# Mutating a nanobody against an anti-sigma factor antagonist

The target was an anti-sigma factor antagonist from Gammaproteobacteria: MTIKHQGAVAIIEPQRKRIDASFAIKFREDVVALVEQGQKKLVLNMTNVEFIDSSGLGAVVSIMKVIGGNQNLTLCYVKDSVLAVFKLTRMDKIFIILPNEEEAVARLQP

The starting nanobody, numbered sequentially along its chain: QVQLVESGGGSVQPGGSLRLSCVVSGYTDGVRGVGWFRQVPGKGLEWVSGISFSRGSTYYADSVKGRFTISQDNAKNTVYLQMNSLKPEDTAMYYCAAVRKRPGSDAYDFYWGKGTQVTVSS

Predicted complex (target, then binder):
């Protein structure tokens, strides 16, 4: 995954089409390392992600818990295929999903 | 509970160096790492660098890569930020934050120091 910053916000972009069981553990562990380095505000840029399964969804939920709640995590560029999974599991009511990176970052600014 | 004291700030000319220290004390069980932040008056807080003790990993904001180095002492109670090739835009109040994993939880708590001023000017 790639990581960039805007102020105190870390912008994380998975370089995978699929967030599934083969990636989910590493993805969570990499994000925990960022949190341990002092990064409290996260944007997850989903621009490359076309598929997410239950393992991948579990990783995103775990990240939200690690970061201390949905006020510290926003998602952007969520494709329709992934958004459909969020709606079926009702995670669209828990995750803060915004159309682009600029809005996703702005939502986390104090 | 967790207490942080920054030191090592001061005034330096462009191109100069400073070494900041962040001493972490008090109830330090569960402290997993330290992040350095900076703030210019009237602007937002900027994350600069961080170190994870448990994972042994370090990371840097693009604006400081190649110029700043974060490290930890052998006693594991002090984190340093070596700042080389300093520029006027590095002028800010610098804060360290300790990141502590809450016992019996996935959540992390952040504890902040009071800051140390760095001024880079001719």
């Amino acid at each position: 995954m790639t990581i960039k910053h805007q102020g105190a916000v870390a912008i994380i972009e998975p370089q995978r089409k699929r967030i599934d069981a083969s990636f989910a553990i590493k993805f969570r562990e990499d994000v925990v390392a960022l949190v341990e380095q002092g990064q409290k505000k996260l944007v997850l840029n989903m621009t490359n992600v076309e598929f997410i399964d239950s393992s991948g969804l579990g990783a995103v939920v775990s990240i939200m818990k690690v970061i201390g709640g949905n006020q510290n995590l926003t998602l952007c560029y969520v494709k329709d295929s992934v958004l459909a999974v969020f709606k079926l599991t009702r995670m669209d009511k828990i995750f803060i999903i915004l159309p682009n990176e600029e809005e996703a970052v702005a939502r986390l600014q104090p | 509970q967790v207490q942080l004291v920054e030191s090592g700030g001061g005034s330096v000319q462009p191109g100069g160096s400073l070494r900041l220290s962040c001493v972490v004390s008090g109830y330090t069980d569960g402290v997993r790492g330290v992040g350095w932040f900076r703030q210019v008056p009237g602007k937002g807080l900027e994350w600069v660098s961080g170190i994870s003790f448990s994972r042994g990993s370090t990371y840097y904001a693009d604006s400081v890569k190649g110029r700043f180095t974060i490290s930890q002492d052998n006693a594991k109670n002090t984190v340093y930020l070596q700042m080389n090739s300093l520029k006027p835009e590095d002028t800010a109040m610098y804060y360290c934050a300790a990141v502590r994993k809450r016992p019996g939880s996935d959540a992390y708590d952040f504890y902040w120091g009071k800051g140390t001023q760095v001024t880079v000017s001719s």

Every structure and binding outcome described here was computed, not measured.

## Val99→Leu

Val99→Leu, in the binder's CDR3, was predicted to be very harmful. Valine had rested against target Val35 and Glu36, and with leucine no reliable binding arrangement emerged. The longer side chain may have fitted poorly among its existing neighbours, and the starting design was kept.

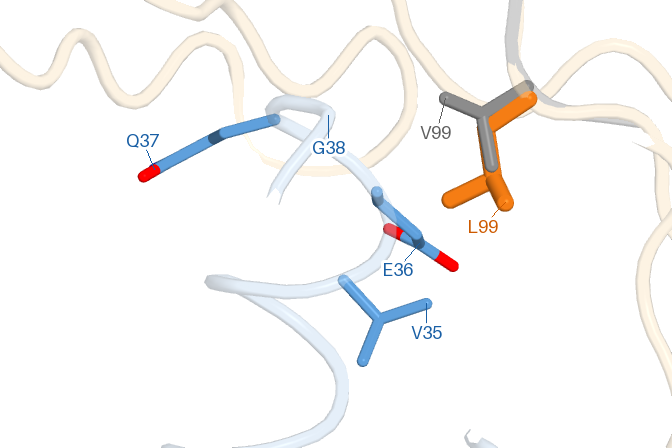
Val99→Leu overlaid on the earlier pose, with the old side chain gray, the new one orange and target Val35 to Gly38 blue. Here and below, any dashes link polar atoms that lie close in one sampled model; only those that persist from model to model count as bonds in the text.

## Asp106→Glu

Asp106→Glu, also in CDR3, was predicted to stabilize the complex. Aspartate had only grazed target Arg28, Lys65 and Val66. Glutamate formed a salt bridge with Arg28, hydrogen-bonded to target Ser62 and lay against Lys65, while binder Tyr108 gained contact with target Val32. The extra methylene probably brought the same negative charge within reach of these helical residues. This became the best design so far.

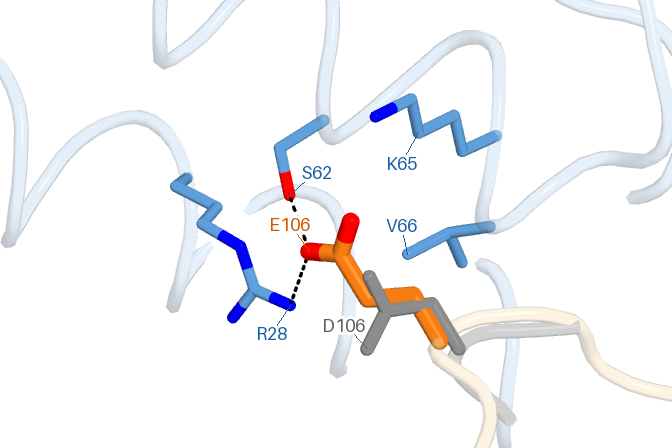
Asp106→Glu beside target Arg28, Ser62, Lys65 and Val66.

## Val99→Leu with Glu106 in place

With Glu106 carried forward, Val99→Leu was again expected to give a much weaker binder. Valine's packing against target Val35 and Glu36 gave way to an uncertain complex, so the new salt bridge was apparently not enough to compensate.

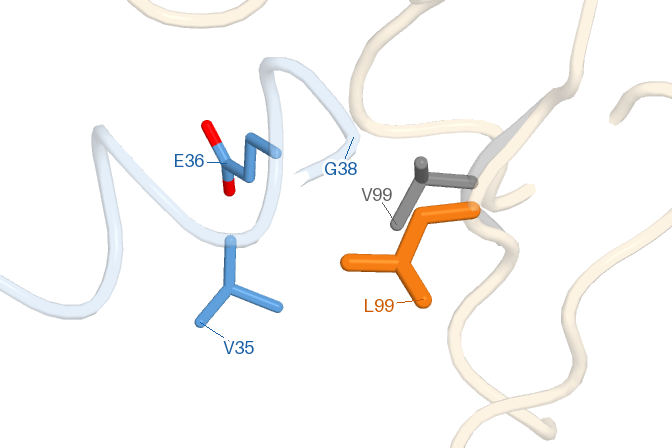
Val99→Leu overlaid on the earlier pose, near target Val35, Glu36 and Gly38.

## Gly50→Thr

In CDR2, Gly50→Thr was predicted to be severely damaging. Glycine had just brushed target Gln37, and the variant could not be placed reliably. A residue with little contact can still matter: glycine probably left room for the target to approach.

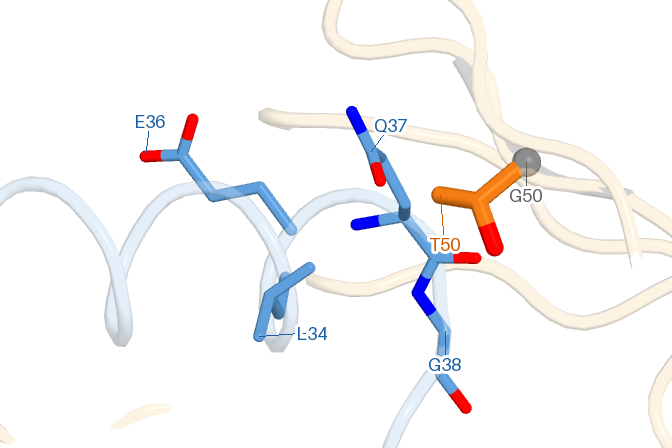
Gly50→Thr overlaid on the earlier pose, near target Leu34, Glu36, Gln37 and Gly38.

## Val99→Ala

Val99→Ala was predicted to be tolerated, with no clear gain or loss. The smaller alanine still touched target Glu36 but no longer Val35. Elsewhere, binder Val34 gained a backbone hydrogen bond with Glu36, and framework Phe37 and Leu45 settled against target Ala8. Binder Arg32, Arg55 and Ser57 lost interactions with target Glu36, Val32 and Gln37, respectively. These shifts may have cancelled out, and valine stayed.

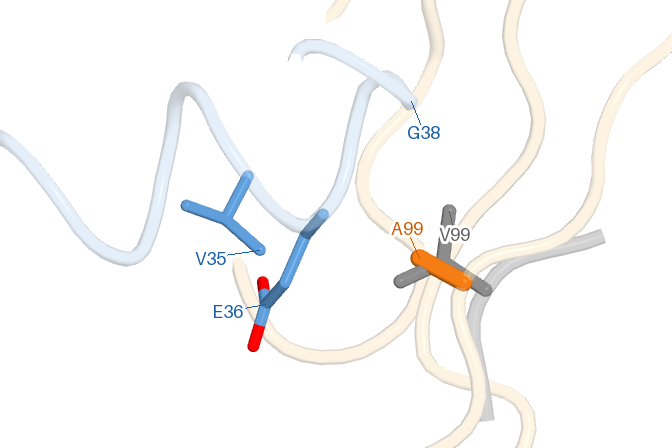
Val99→Ala beside target Val35, Glu36 and Gly38.

## Gly35→Leu

The CDR1 mutation Gly35→Leu was predicted to destabilize the complex greatly. Glycine had lightly touched target Gln37 and Gly38, where a helix runs into a loop. Leucine left no convincing complex, plausibly because its bulk crowded that turn.

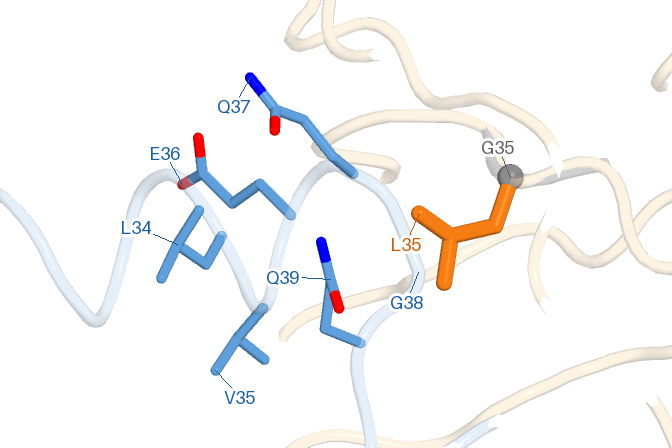
Gly35→Leu overlaid on the earlier pose, near target Leu34 to Gln39.

## Ser52→Lys

A far weaker binder was expected from Ser52→Lys in CDR2. Serine's hydrogen bond to target Glu36 became a salt bridge, and lysine also touched target Ala33. However, binder Ser54 lost its hydrogen bond to Glu36, and binder Arg55 came away from target Val32 and Ala33. The long lysine seems to have disrupted its neighbours, outweighing the favorable charge.

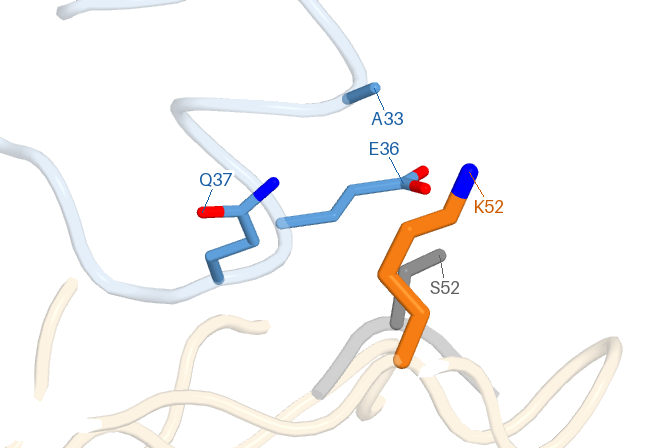
Ser52→Lys beside target Ala33, Glu36 and Gln37.

## Gly50→Ala + Ser54→Pro + Ser57→Arg + Tyr59→His

Together, these CDR2 mutations were predicted to be highly damaging. Binder Ser54 and Ser57 had hydrogen-bonded to target Glu36 and Gln37, and binder Tyr59 had leaned on target His5. The variant had no dependable placement. Proline lacks serine's hydroxyl and alanine takes more room than glycine, but no single mutation could be blamed.

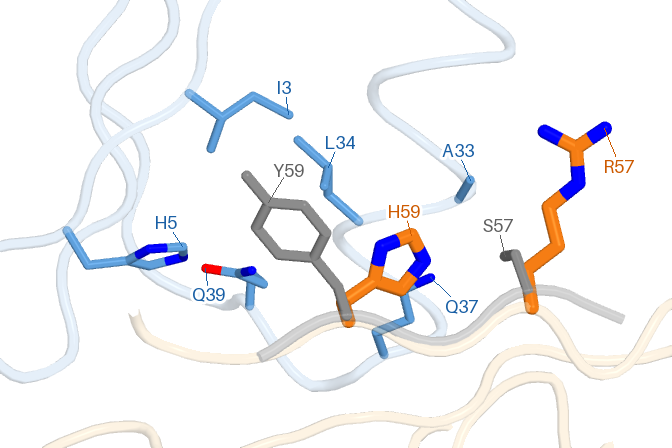
Tyr59→His + Ser57→Arg overlaid on the earlier pose, near target Ile3, His5, Ala33 and Gln37.

## Arg55→Lys

Arg55→Lys, in CDR2, was predicted to be harmful. Arginine had formed salt bridges with target Glu29 and Glu36 while lying across Val32 and Ala33. Lysine kept only the Ala33 contact, and binder Arg32 and Tyr108 lost interactions too. Arginine's broad guanidinium group probably spanned the acidic residues in a way that lysine, despite its equal charge, could not.

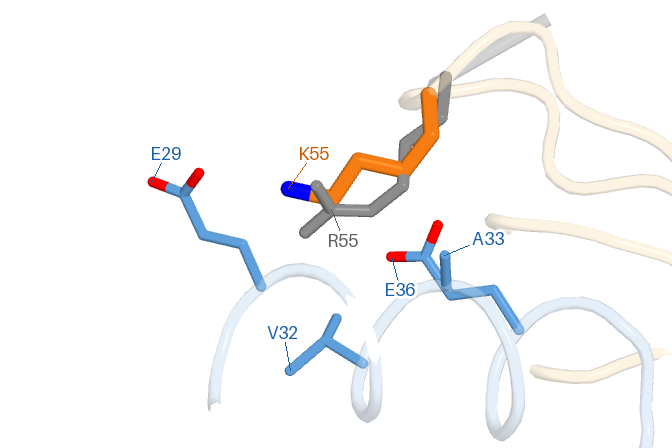
Arg55→Lys beside target Glu29, Val32, Ala33 and Glu36.

## Gly33→Arg

With Gly33→Arg in CDR1, the nanobody was expected to be a much weaker binder. Glycine had skimmed target Glu36, and arginine yielded no trustworthy complex. Although its charge complements glutamate, there was probably too little space for it.

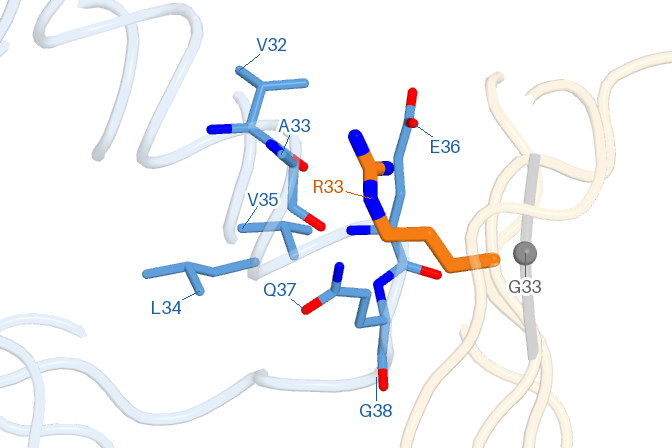
Gly33→Arg overlaid on the earlier pose, near target Val32 to Gly38.

## Val34→Ala + Gly50→Arg + Thr58→Asn + Tyr59→Leu

This combination across CDR1 and CDR2 was predicted to destabilize the complex severely. Binder Val34, Gly50 and Thr58 had made only glancing contact around target Gln37, while binder Tyr59 met target His5. How the variant would sit was unclear. Crowding at position 50 would agree with the threonine result, though the other mutations may have contributed.

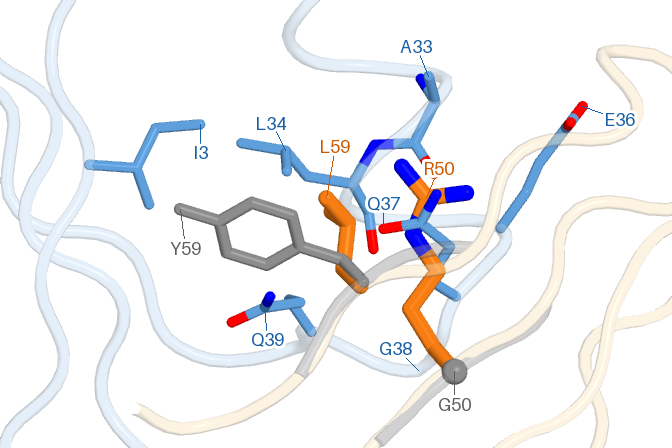
Tyr59→Leu + Gly50→Arg overlaid on the earlier pose, near target Ile3, Leu34, Glu36 and Gln37.

## Gly33→Ser + Ser52→Lys + Arg55→Tyr + Tyr108→Asp

Spread over all three CDRs, these mutations were predicted to be very harmful. Binder Tyr108 had covered target Val32, Val35 and Val66 and hydrogen-bonded to Glu36. A small, charged aspartate seems ill suited to that hydrophobic patch beside an acid. The variant, which found no credible pose, also gave up Arg55 and repeated Ser52→Lys, so several causes were possible.

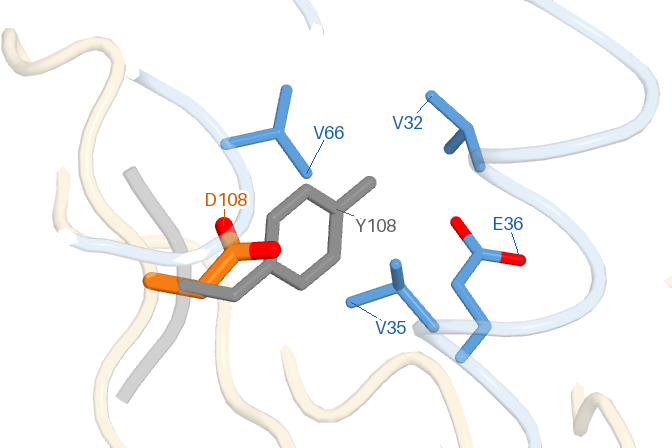
Tyr108→Asp overlaid on the earlier pose, near target Val32, Val35, Glu36 and Val66.

## Gly33→Leu + Gly35→Lys + Gly50→Tyr + Arg55→Asp

This set of CDR1 and CDR2 mutations was expected to make a far weaker binder. Large side chains replaced glycines facing target Glu36 to Gly38, and an acid replaced the arginine that had paired with target Glu29 and Glu36. Crowding and charge repulsion could each explain why no reliable complex appeared.

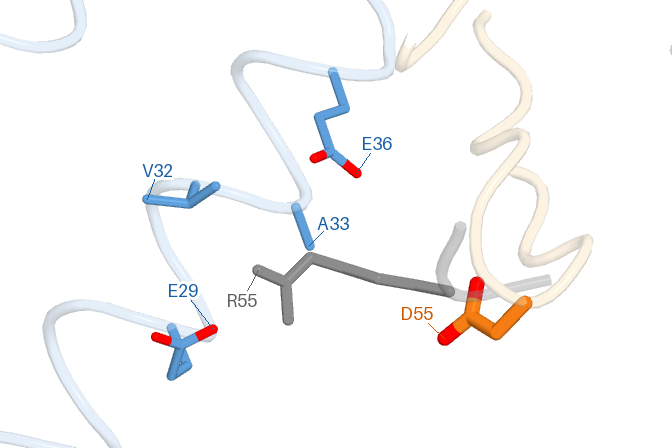
Arg55→Asp overlaid on the earlier pose, near target Glu29, Val32, Ala33 and Glu36.

## Gly50→Val + Ser57→Ala + Glu106→Tyr + Phe110→Trp

Changing CDR2 and CDR3 in this way was predicted to be very damaging. It removed the hydroxyl that bonded to target Gln37 and the charge that paired with target Arg28. It also added bulk at binder positions 50 and 110, the latter lying along target Gly38 to Lys40. The resulting pose was uncertain, and the individual effects could not be separated.

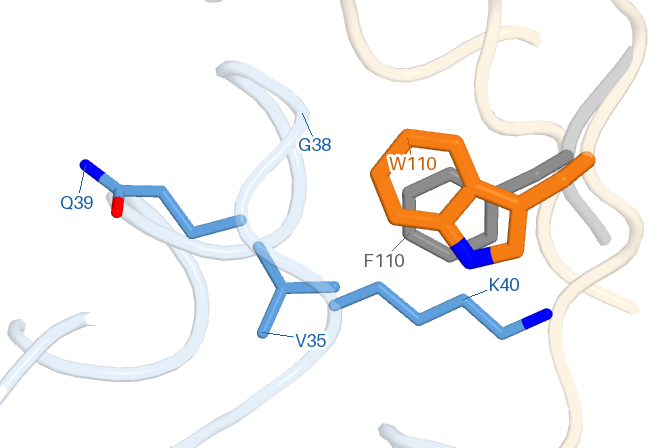
Phe110→Trp overlaid on the earlier pose, near target Val35, Gly38, Gln39 and Lys40.

## Ser54→Asn + Ser57→Lys + Tyr59→Gln + Tyr108→Arg

This variant was expected to be a much weaker binder. Its Lys57 formed a salt bridge with target Asp30 but approached the like charge of target Lys26, and its Gln59 hydrogen-bonded to target Asp30 and Gln37. Binder Asn54 had no lasting contact, and Arg108 retained only target Val35. Framework Leu45 and Trp47 lost their backbone hydrogen bonds to target Ala8 and Gly7. The nanobody appears to have shifted, gaining contacts that did not make up for its old anchors.

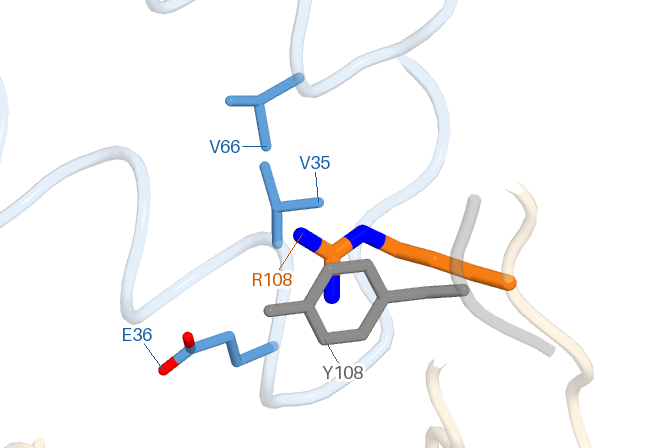
Tyr108→Arg near target Val35, Glu36 and Val66, with the old binder overlaid on the new pose.

## Thr28→Ile + Thr58→Ile + Val99→Leu + Phe110→Glu

Together, these mutations were predicted to be advantageous, and all were kept. Binder position 28 still had no steady target contact, and position 58 still only grazed target Gln37. Leu99 now lay against target Glu36, Gly38 and Lys40. Glu110 touched only Lys40, giving up phenylalanine's contacts with Gly38 and Gln39. Binder Tyr108 gained a backbone hydrogen bond to target Lys40, while binder Arg32 lost its salt bridge with target Glu36.

Leucine alone had been predicted to be very harmful, so its surroundings evidently mattered. Replacing Phe110 may have freed space for it near target Gly38, but no variant isolated that pairing.

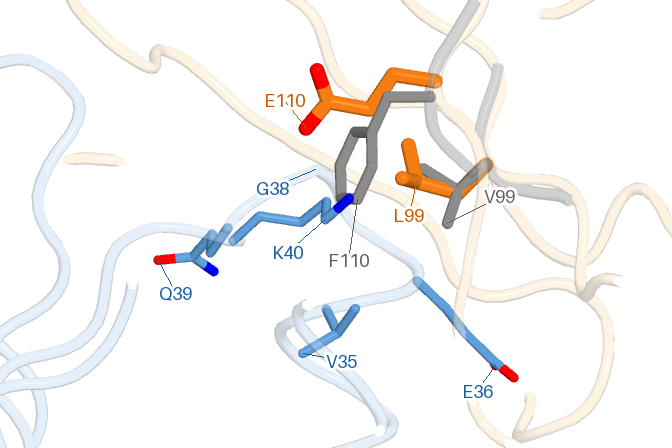
Val99→Leu + Phe110→Glu beside target Val35, Glu36, Gly38, Gln39 and Lys40.

## The resulting design

The best design overall carried Thr28→Ile + Thr58→Ile + Val99→Leu + Asp106→Glu + Phe110→Glu. Its interface was modelled with confidence, and it was expected to be a far stronger binder than the starting nanobody.

Its sequence: QVQLVESGGGSVQPGGSLRLSCVVSGYIDGVRGVGWFRQVPGKGLEWVSGISFSRGSIYYADSVKGRFTISQDNAKNTVYLQMNSLKPEDTAMYYCAALRKRPGSEAYDEYWGKGTQVTVSS

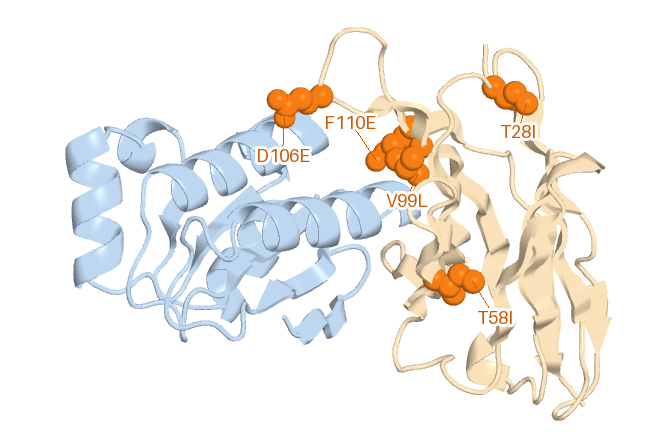
The whole final complex, with the target pale blue, the binder pale orange and the side chains that differ from the start as orange spheres.

## What this target wants

The predictions favored a binder that surrounds target Glu36 with hydrogen-bond donors: small serines at 52 and 54, arginine at 55 and tyrosine at 108. The arginine also reached target Glu29, and the tyrosine covered the target's nearby valines. At binder position 106, they preferred glutamate, long enough to reach target Arg28 and Ser62. Framework Leu45 and Trp47 held the target's Gly7 and Ala8 through backbone hydrogen bonds, although neither was mutated.

The predictions argued against enlarging the binder's Gly33, Gly35 or Gly50, and against lysine at 52 or 55, however attractive its charge looks. Position 99 accepted valine or alanine, but leucine only in a combination that included Glu110, so those neighbouring CDR3 side chains are probably best chosen together.